Nanobody design against a DUF2442 domain-containing protein

The target is a DUF2442 domain-containing protein from Gammaproteobacteria incertae sedis, and the sequence used may cover just one domain.

Target sequence: MKLQSFQNTGFRFSLLFADGKNIMTDLQPLIGAHISEEDLASVRIDPDWGCLEFRDGAVDIEPATLYRYAANHRANHYDSQAA

Starting nanobody (VHH): QVQLVESGGGPVEAGGSLRLSCAASGRTSDDYSMAWFRQAPGKEREFLSVLEPFDDTPSIADSVKGRFTMSRDPAKITVYLQMNGLKPEDTAVYYCAAGSVLRRGDYSDPDYYDDWGQGTQVTVSS

The predicted pose of the binder on its target:
């Protein structure tokens, strides 16, 4: 799995994956013990590994892990019939 | 830090079955992968299986696929290694390990894991 792009407001992320899915998720439960809101200013996709990287590599989330987390922790979640 | 305690090891006859448990305690969170390794005398630690916190499907090493499986108790931070068809070559110390999913790494590499149990001995007699 590959993360193509992201947008965020604080810990709330919109994640676009290579399979075309765009998943909104709150990363605070996953990273909030390790990352302050100030640390979010440096978030990026690592060009070598494709990880979502915080604090200059102190926190790295592999795309496959991020995908599985995001699928189970959707922000503003609705059932498939709600759209 | 996660504290890990393995249990369920011991002597077993060849062809038998054994179920190992690993209880995690301390500052546990949903961001830890749990893995099983083993080390026979004179050998390097061998990766057996890993289970990510968000996934109930373990990755199992090819060398034990079909004989070993890994599972989790969703009500507790406990993982299990079910070992069937045990052979004398399965004799080893079995270790539970925890590694943060917040760090890039190869799950089969022991260096990926930050926290290790003390191990439980499995001895398979012929």
């Amino acid at each position: 799995m590959k993360l193509q792009s992201f947008q965020n407001t604080g810990f709330r992320f919109s994640l676009l994956f290579a399979d075309g899915k765009n998943i909104m998720t709150d990363l605070q439960p996953l990273i909030g013990a390790h990352i302050s809101e100030e640390d979010l200013a440096s978030v990026r996709i690592d060009p070598d590994w494709g990880c979502l990287e915080f604090r200059d590599g102190a926190v790295d989330i592999e795309p496959a892990t991020l995908y599985r987390y995001a699928a189970n922790h959707r922000a503003n979640h609705y059932d498939s019939q709600a759209a | 830090q996660v504290q890990l305690v393995e249990s369920g090891g011991g002597p077993v006859e060849a062809g038998g079955s054994l179920r190992l448990s690993c209880a995690a305690s301390g500052r546990t969170s949903d961001d830890y992968s749990m893995a099983w390794f083993r080390q026979a005398p004179g050998k390097e630690r061998e990766f057996l299986s890993v289970l990510e916190p968000f996934d109930d499907t373990p990755s199992i090493a090819d060398s034990v696929k079909g004989r070993f499986t890994m599972s989790r108790d969703p009500a507790k931070i406990t993982v299990y290694l079910q070992m069937n068809g045990l052979k004398p070559e399965d004799t080893a110390v079995y270790y539970c390990a925890a590694g943060s999913v917040l760090r890039r790494g190869d799950y089969s590499d022991p260096d990926y894991y930050d926290d290790w149990g003390q191990g439980t001995q499995v001895t398979v007699s012929s």

The site spans the target's helix residues L30, I31, T65, R68, Y69 and N72, strand residues D46, C51 and A58 through I61, and loop residues H34, W49, E62 and H73. Numbering runs sequentially along each chain rather than by an antibody scheme. All structures and binding effects here are computed, and only experiments could confirm them.

Each variant carries one nanobody replacement and is compared with the running best, initially the starting design.

What does E52→K do in CDR2, where the glutamate forms a salt bridge with the target's R68?

Prediction: Binding is reduced, and no reliable pose emerges. Lysine probably brings a repelling positive charge close to R68. The starting design stays.

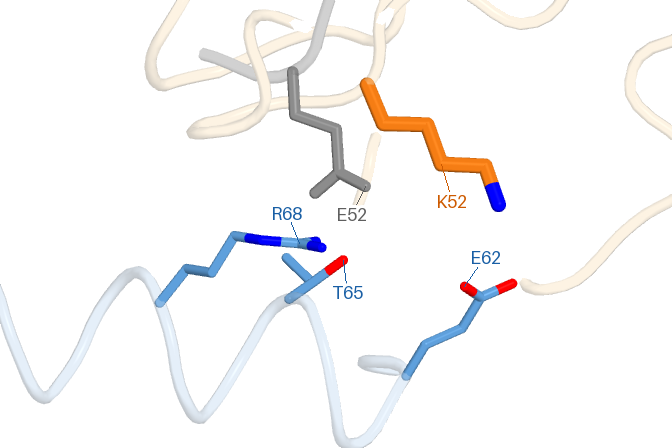
E52→K near the target's E62, T65 and R68, with the old side chain gray, the new one orange and target residues blue. In every panel, a dashed line is a polar contact in that particular model; the discussion ignores those that don't recur across predictions.

How does D31→L fare in CDR1, where the aspartate only grazes the target's L30?

Prediction: The replacement impairs binding and is dropped. Leucine might seem a natural partner for L30, but the complex becomes uncertain, and the aspartate's faint contact does not explain why.

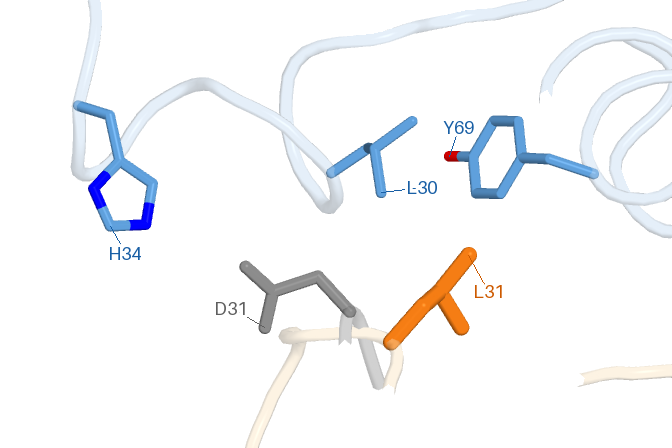
D31→L with the target's L30, H34 and Y69.

What about R104→M in CDR3, where arginine lies against the target's W49 and C51 and pairs with its D60?

Prediction: This is harmful to binding, leaving no dependable pose. Methionine is long enough to pack but cannot form a salt bridge, so the charge likely matters. Arginine stays.

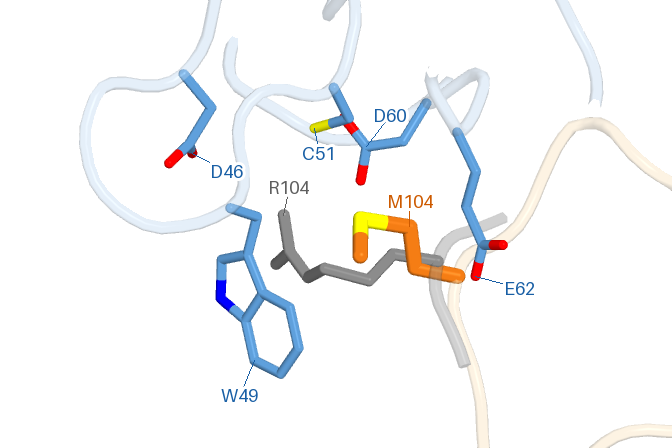
R104→M with the target's D46, W49, C51, D60 and E62.

What happens with D31→R, reversing the charge at the edge of the target's L30?

Prediction: Binding is reduced, and the nanobody cannot be placed with confidence. Leucine and arginine both being worse suggests that a small or acidic residue suits this position, perhaps by supporting CDR1 itself. Aspartate stays.

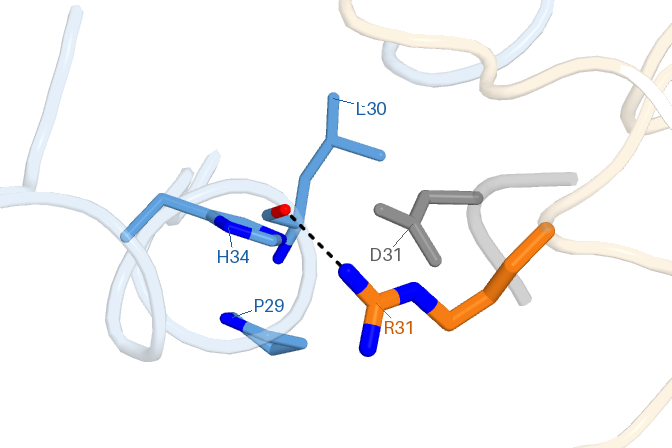
D31→R with the target's P29, L30 and H34.

How does R103→K compare, given that this CDR3 arginine's backbone hydrogen-bonds to the backbone of the target's D60?

Prediction: Binding is essentially unchanged. Lysine keeps the bond, which needs no particular side chain and probably explains the tolerance. The nanobody's E52 and P53 gain contacts with the target's R68, while its D55 loses a salt bridge to R68 and its L102 leaves the target's I31. The running best keeps arginine.

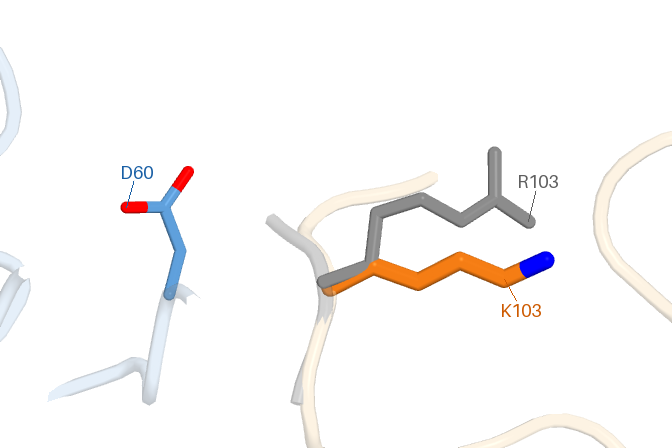
R103→K with the target's D60.

What follows from E52→H, at the glutamate paired with the target's R68?

Prediction: Binding is improved. Histidine rests against R68 in place of the salt bridge, and the nanobody's L102 loses touch with the target's I31. A mostly neutral ring can plausibly lie along arginine without the repulsion lysine would bring. This variant becomes the running best.

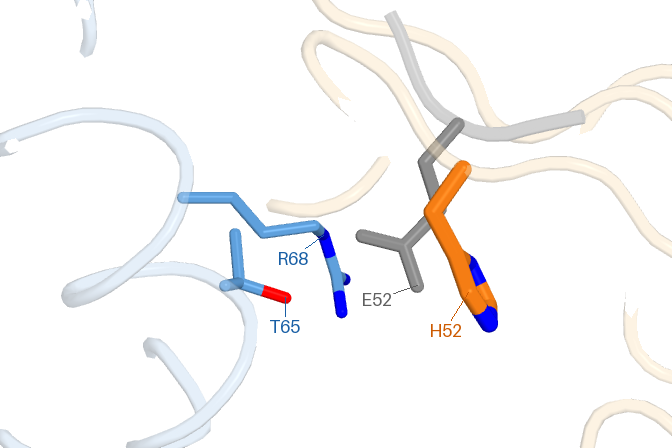
E52→H with the target's T65 and R68.

What is the effect of Y107→K in CDR3, where tyrosine just brushes the target's E62 and T65?

Prediction: Binding is greatly improved. Lysine forms a salt bridge with E62, apparently turning a marginal contact into a good charge match. The running best now carries E52→H + Y107→K.

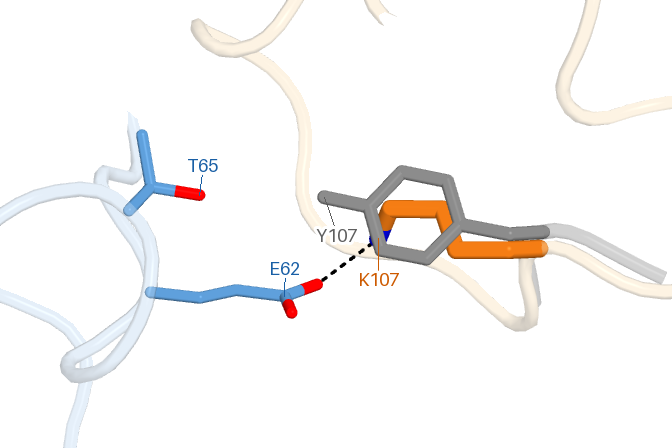
Y107→K with the target's E62 and T65.

How does R104→S fare, now that the arginine pairs with the target's D46 and D60 and packs against W49, C51, D60 and E62?

Prediction: It strongly impairs binding. Serine hydrogen-bonds to D60 and touches E62, but the salt bridges and the packing on W49 and C51 disappear, alongside shifts at the nanobody's F54 and V101. Together with the methionine result, this suggests that the acidic patch needs a long, positive side chain. Arginine stays.

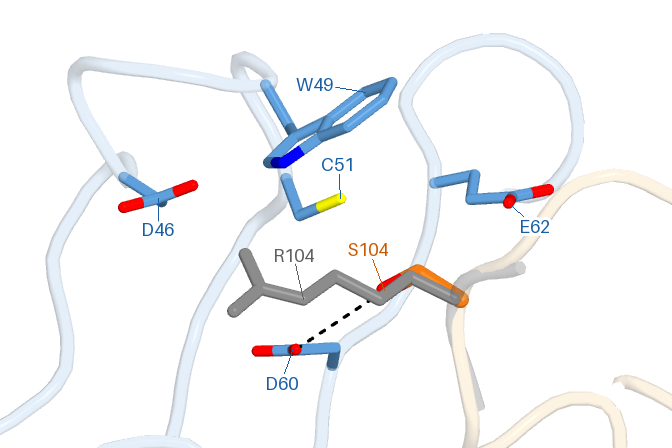
R104→S with the target's D46, W49, C51, D60 and E62.

What does G105→A do in CDR3, where the glycine backbone hydrogen-bonds to the target's E62?

Prediction: Binding is sharply reduced, with no trustworthy pose. Even a methyl group may crowd this spot, or the loop may need a backbone shape that only glycine adopts easily. The variant is set aside.

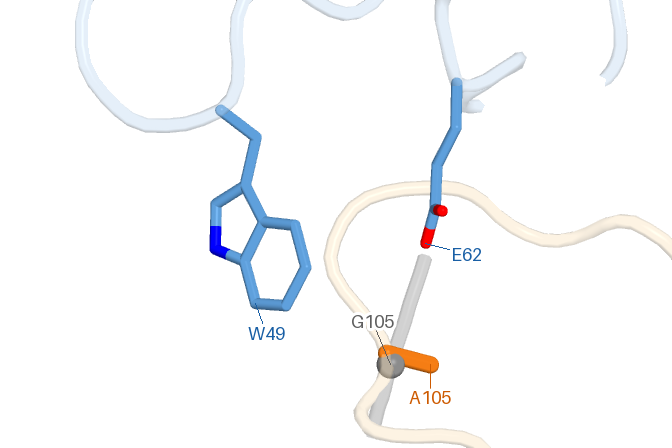
G105→A laid onto the earlier design's pose, with the target's W49 and E62.

And G105→F, which puts an aromatic ring on that same backbone link to the target's E62?

Prediction: The replacement is very harmful to binding, and the pose is again unresolved. Any packing against the target's nearby W49 seems unable to make up for losing glycine's compactness or flexibility. Glycine stays.

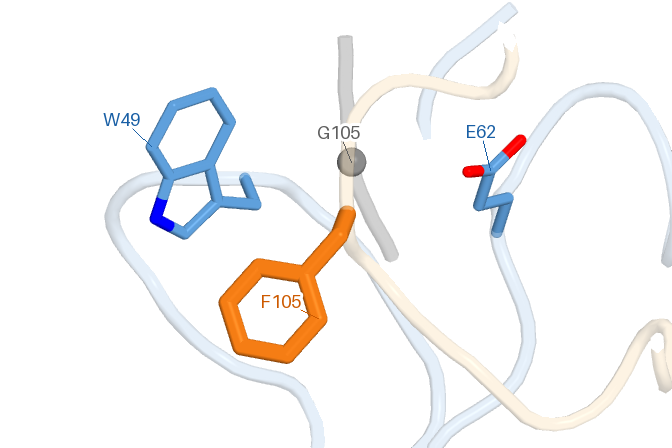
G105→F with the target's W49 and E62.

What comes of K107→A, at the lysine that pairs with the target's E62?

Prediction: Binding is much reduced. Alanine makes no lasting target contact, and the nanobody's R104 stops packing against the target's C51 and E62. The earlier gain therefore seems to come from lysine itself, beyond simply removing tyrosine. Lysine stays.

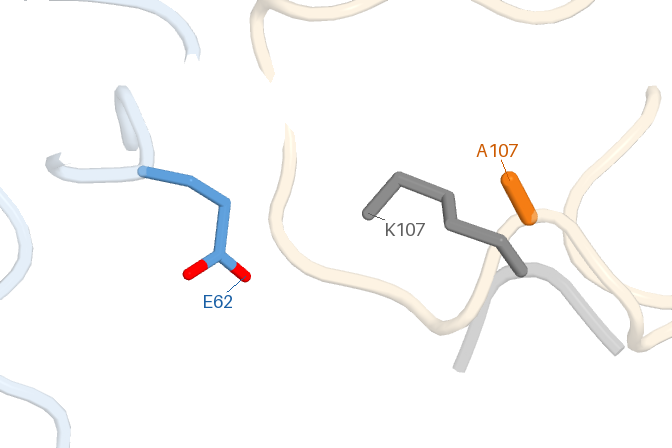
K107→A with the target's E62.

How does L102→P behave in CDR3, where leucine nestles against the target's L30, H34 and V59 and makes a backbone hydrogen bond with D60?

Prediction: It impairs binding substantially. Proline keeps the backbone bond and H34 but no longer reaches L30 or V59, so it probably underfills this hydrophobic patch. The nanobody's P53 and F54 settle onto the target's T65, while its H52 and V101 lose their packing. Leucine stays.

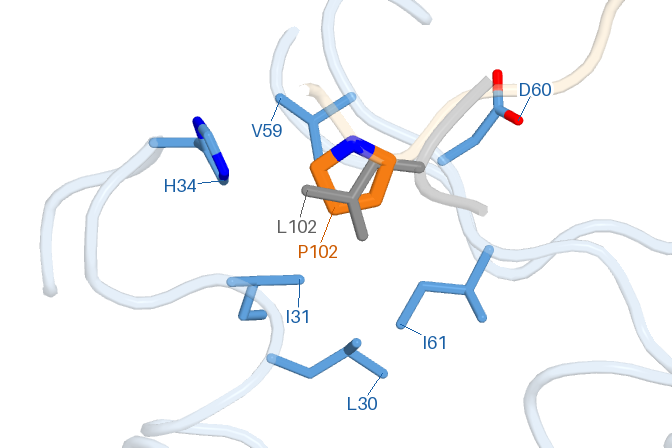
L102→P with the target's L30, I31, H34, V59, D60 and I61.

What about F54→I in CDR2, where phenylalanine lies across the target's R68, Y69, N72 and H73?

Prediction: Binding is reduced. Isoleucine holds on to R68 and Y69 but loses N72 and H73, suggesting that a broad ring covers this surface better than a shorter, branched chain. Phenylalanine stays.

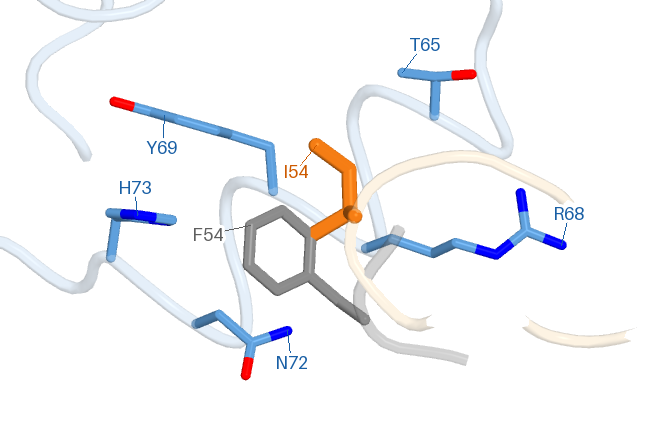
F54→I with the target's T65, R68, Y69, N72 and H73.

What happens with L102→G, which removes the side chain lying against the target's L30, H34 and V59?

Prediction: This is highly harmful to binding, and no convincing complex forms in the model. Glycine likely leaves the hydrophobic patch empty and loosens the loop. The running best stands.

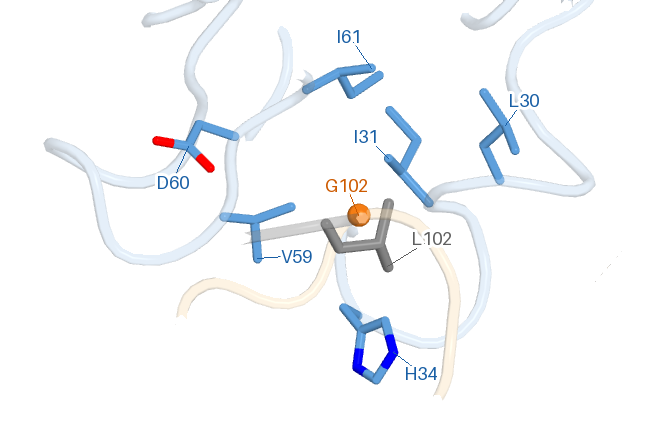
L102→G with the target's L30, I31, H34, V59, D60 and I61.

How does V101→D fare in CDR3, where valine rests on the target's T65?

Prediction: Binding is greatly reduced. Aspartate still packs on T65, hydrogen-bonds to it and forms a salt bridge with the target's R68, while the nanobody's R104 loses its packing on the target's D60. The new contacts do not explain the decline, though partly burying a charge may cost more than they return. Valine stays.

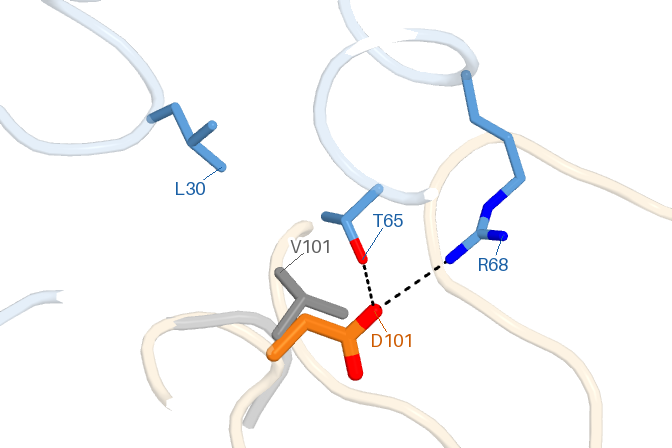
V101→D with the target's L30, T65 and R68.

What does L102→E do to the position that contacts the target's L30, H34, V59 and D60?

Prediction: It severely impairs binding and leaves the placement uncertain. A carboxylate is probably ill suited to a largely nonpolar patch beside the acidic D60. Like proline and glycine, glutamate is not kept.

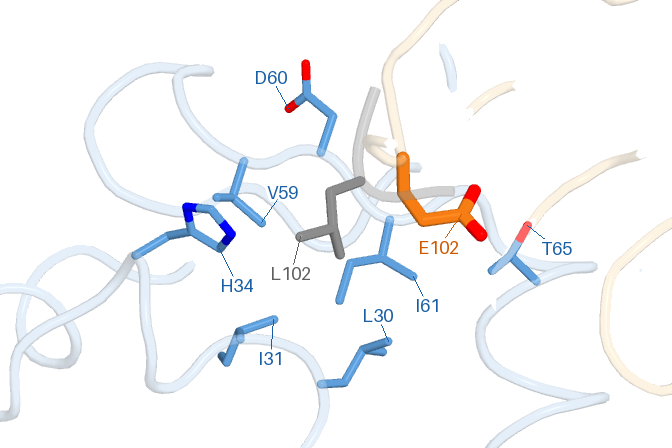
L102→E laid onto the earlier design's pose, with the target's L30, I31, H34, V59, D60 and I61.

What is the effect of P53→M in CDR2, where proline makes only light contact with the target's R68?

Prediction: The replacement is harmful to binding. Methionine finds no consistent partner. The nanobody's H52 and D55 stop packing on R68 and its V101 leaves the target's T65, although its D31, F54 and D55 pick up other contacts. Proline may help by holding CDR2 in shape, and it stays.

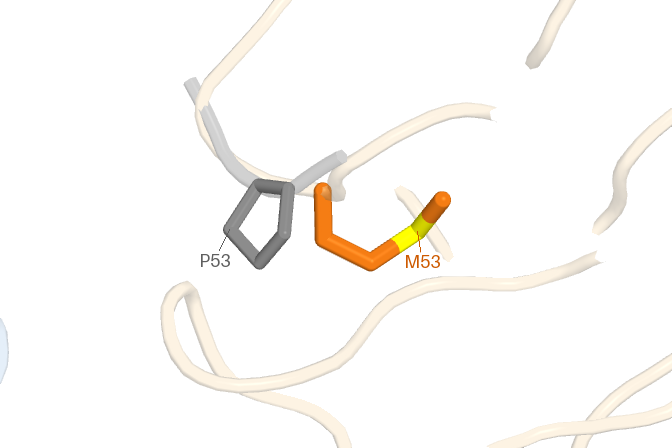
P53→M with the old binder laid onto the new pose and no target residue close enough to draw.

How does G105→T compare, at the glycine whose backbone bonds to the target's E62?

Prediction: Binding is far weaker, and no pose can be assigned reliably. Small, aromatic and polar side chains have all fared badly here, which points to a need for glycine's lack of bulk or its backbone freedom. Glycine stays.

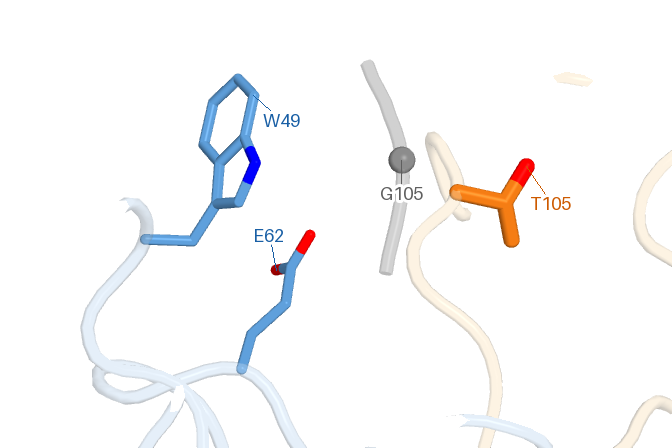
G105→T with the target's W49 and E62.

What follows from V101→P, at the valine lying against the target's T65?

Prediction: Binding is improved. Proline only skims the target's L30, D60, I61 and T65, while the nanobody's P53 and F54 now pack on T65. The uncharged ring may steady CDR3 and let CDR2 sit closer. This variant becomes the running best.

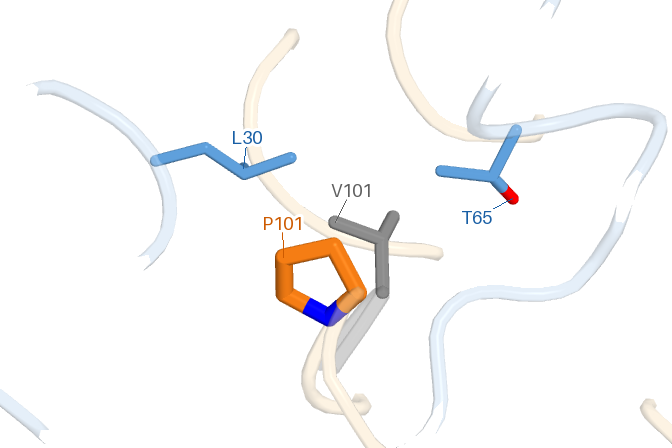
V101→P with the target's L30 and T65.

The overall best design carries E52→H + V101→P + Y107→K. It has a confidently modelled interface and is predicted to bind far better than the starting nanobody.

Final sequence: QVQLVESGGGPVEAGGSLRLSCAASGRTSDDYSMAWFRQAPGKEREFLSVLHPFDDTPSIADSVKGRFTMSRDPAKITVYLQMNGLKPEDTAVYYCAAGSPLRRGDKSDPDYYDDWGQGTQVTVSS

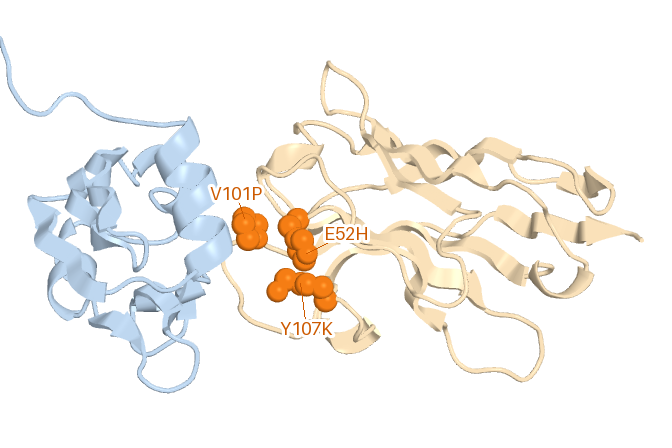
The whole final complex, with the target pale blue, the binder pale orange and the side chains that differ from the start as orange spheres.

Against this target, the predictions favor a CDR3 that combines hydrophobic packing with positive charge. The nanobody's L102 covers the target's L30, H34 and V59, its R104 reaches D46 and D60 alongside W49 and C51, and its K107 pairs with E62. Backbone hydrogen bonds from nanobody positions 102 and 103 to the target's D60, and from G105 to E62, secure the loop. Position 103 accepts arginine or lysine, and proline does best of the residues tried at 101.

In CDR2, they favor the aromatic F54, which finally lies against the target's L30, T65, R68 and Y69, with P53 on T65 and D55 paired with R68. Histidine is preferred at 52, although it makes no steady contact in the final model.

The predictions argue against adding a side chain at nanobody position 105, removing the positive charge at 104 or 107, shrinking 102, or placing an acid at 101 or 102. They also disfavor lysine at 52, methionine at 53, isoleucine at 54, and leucine or arginine in place of D31.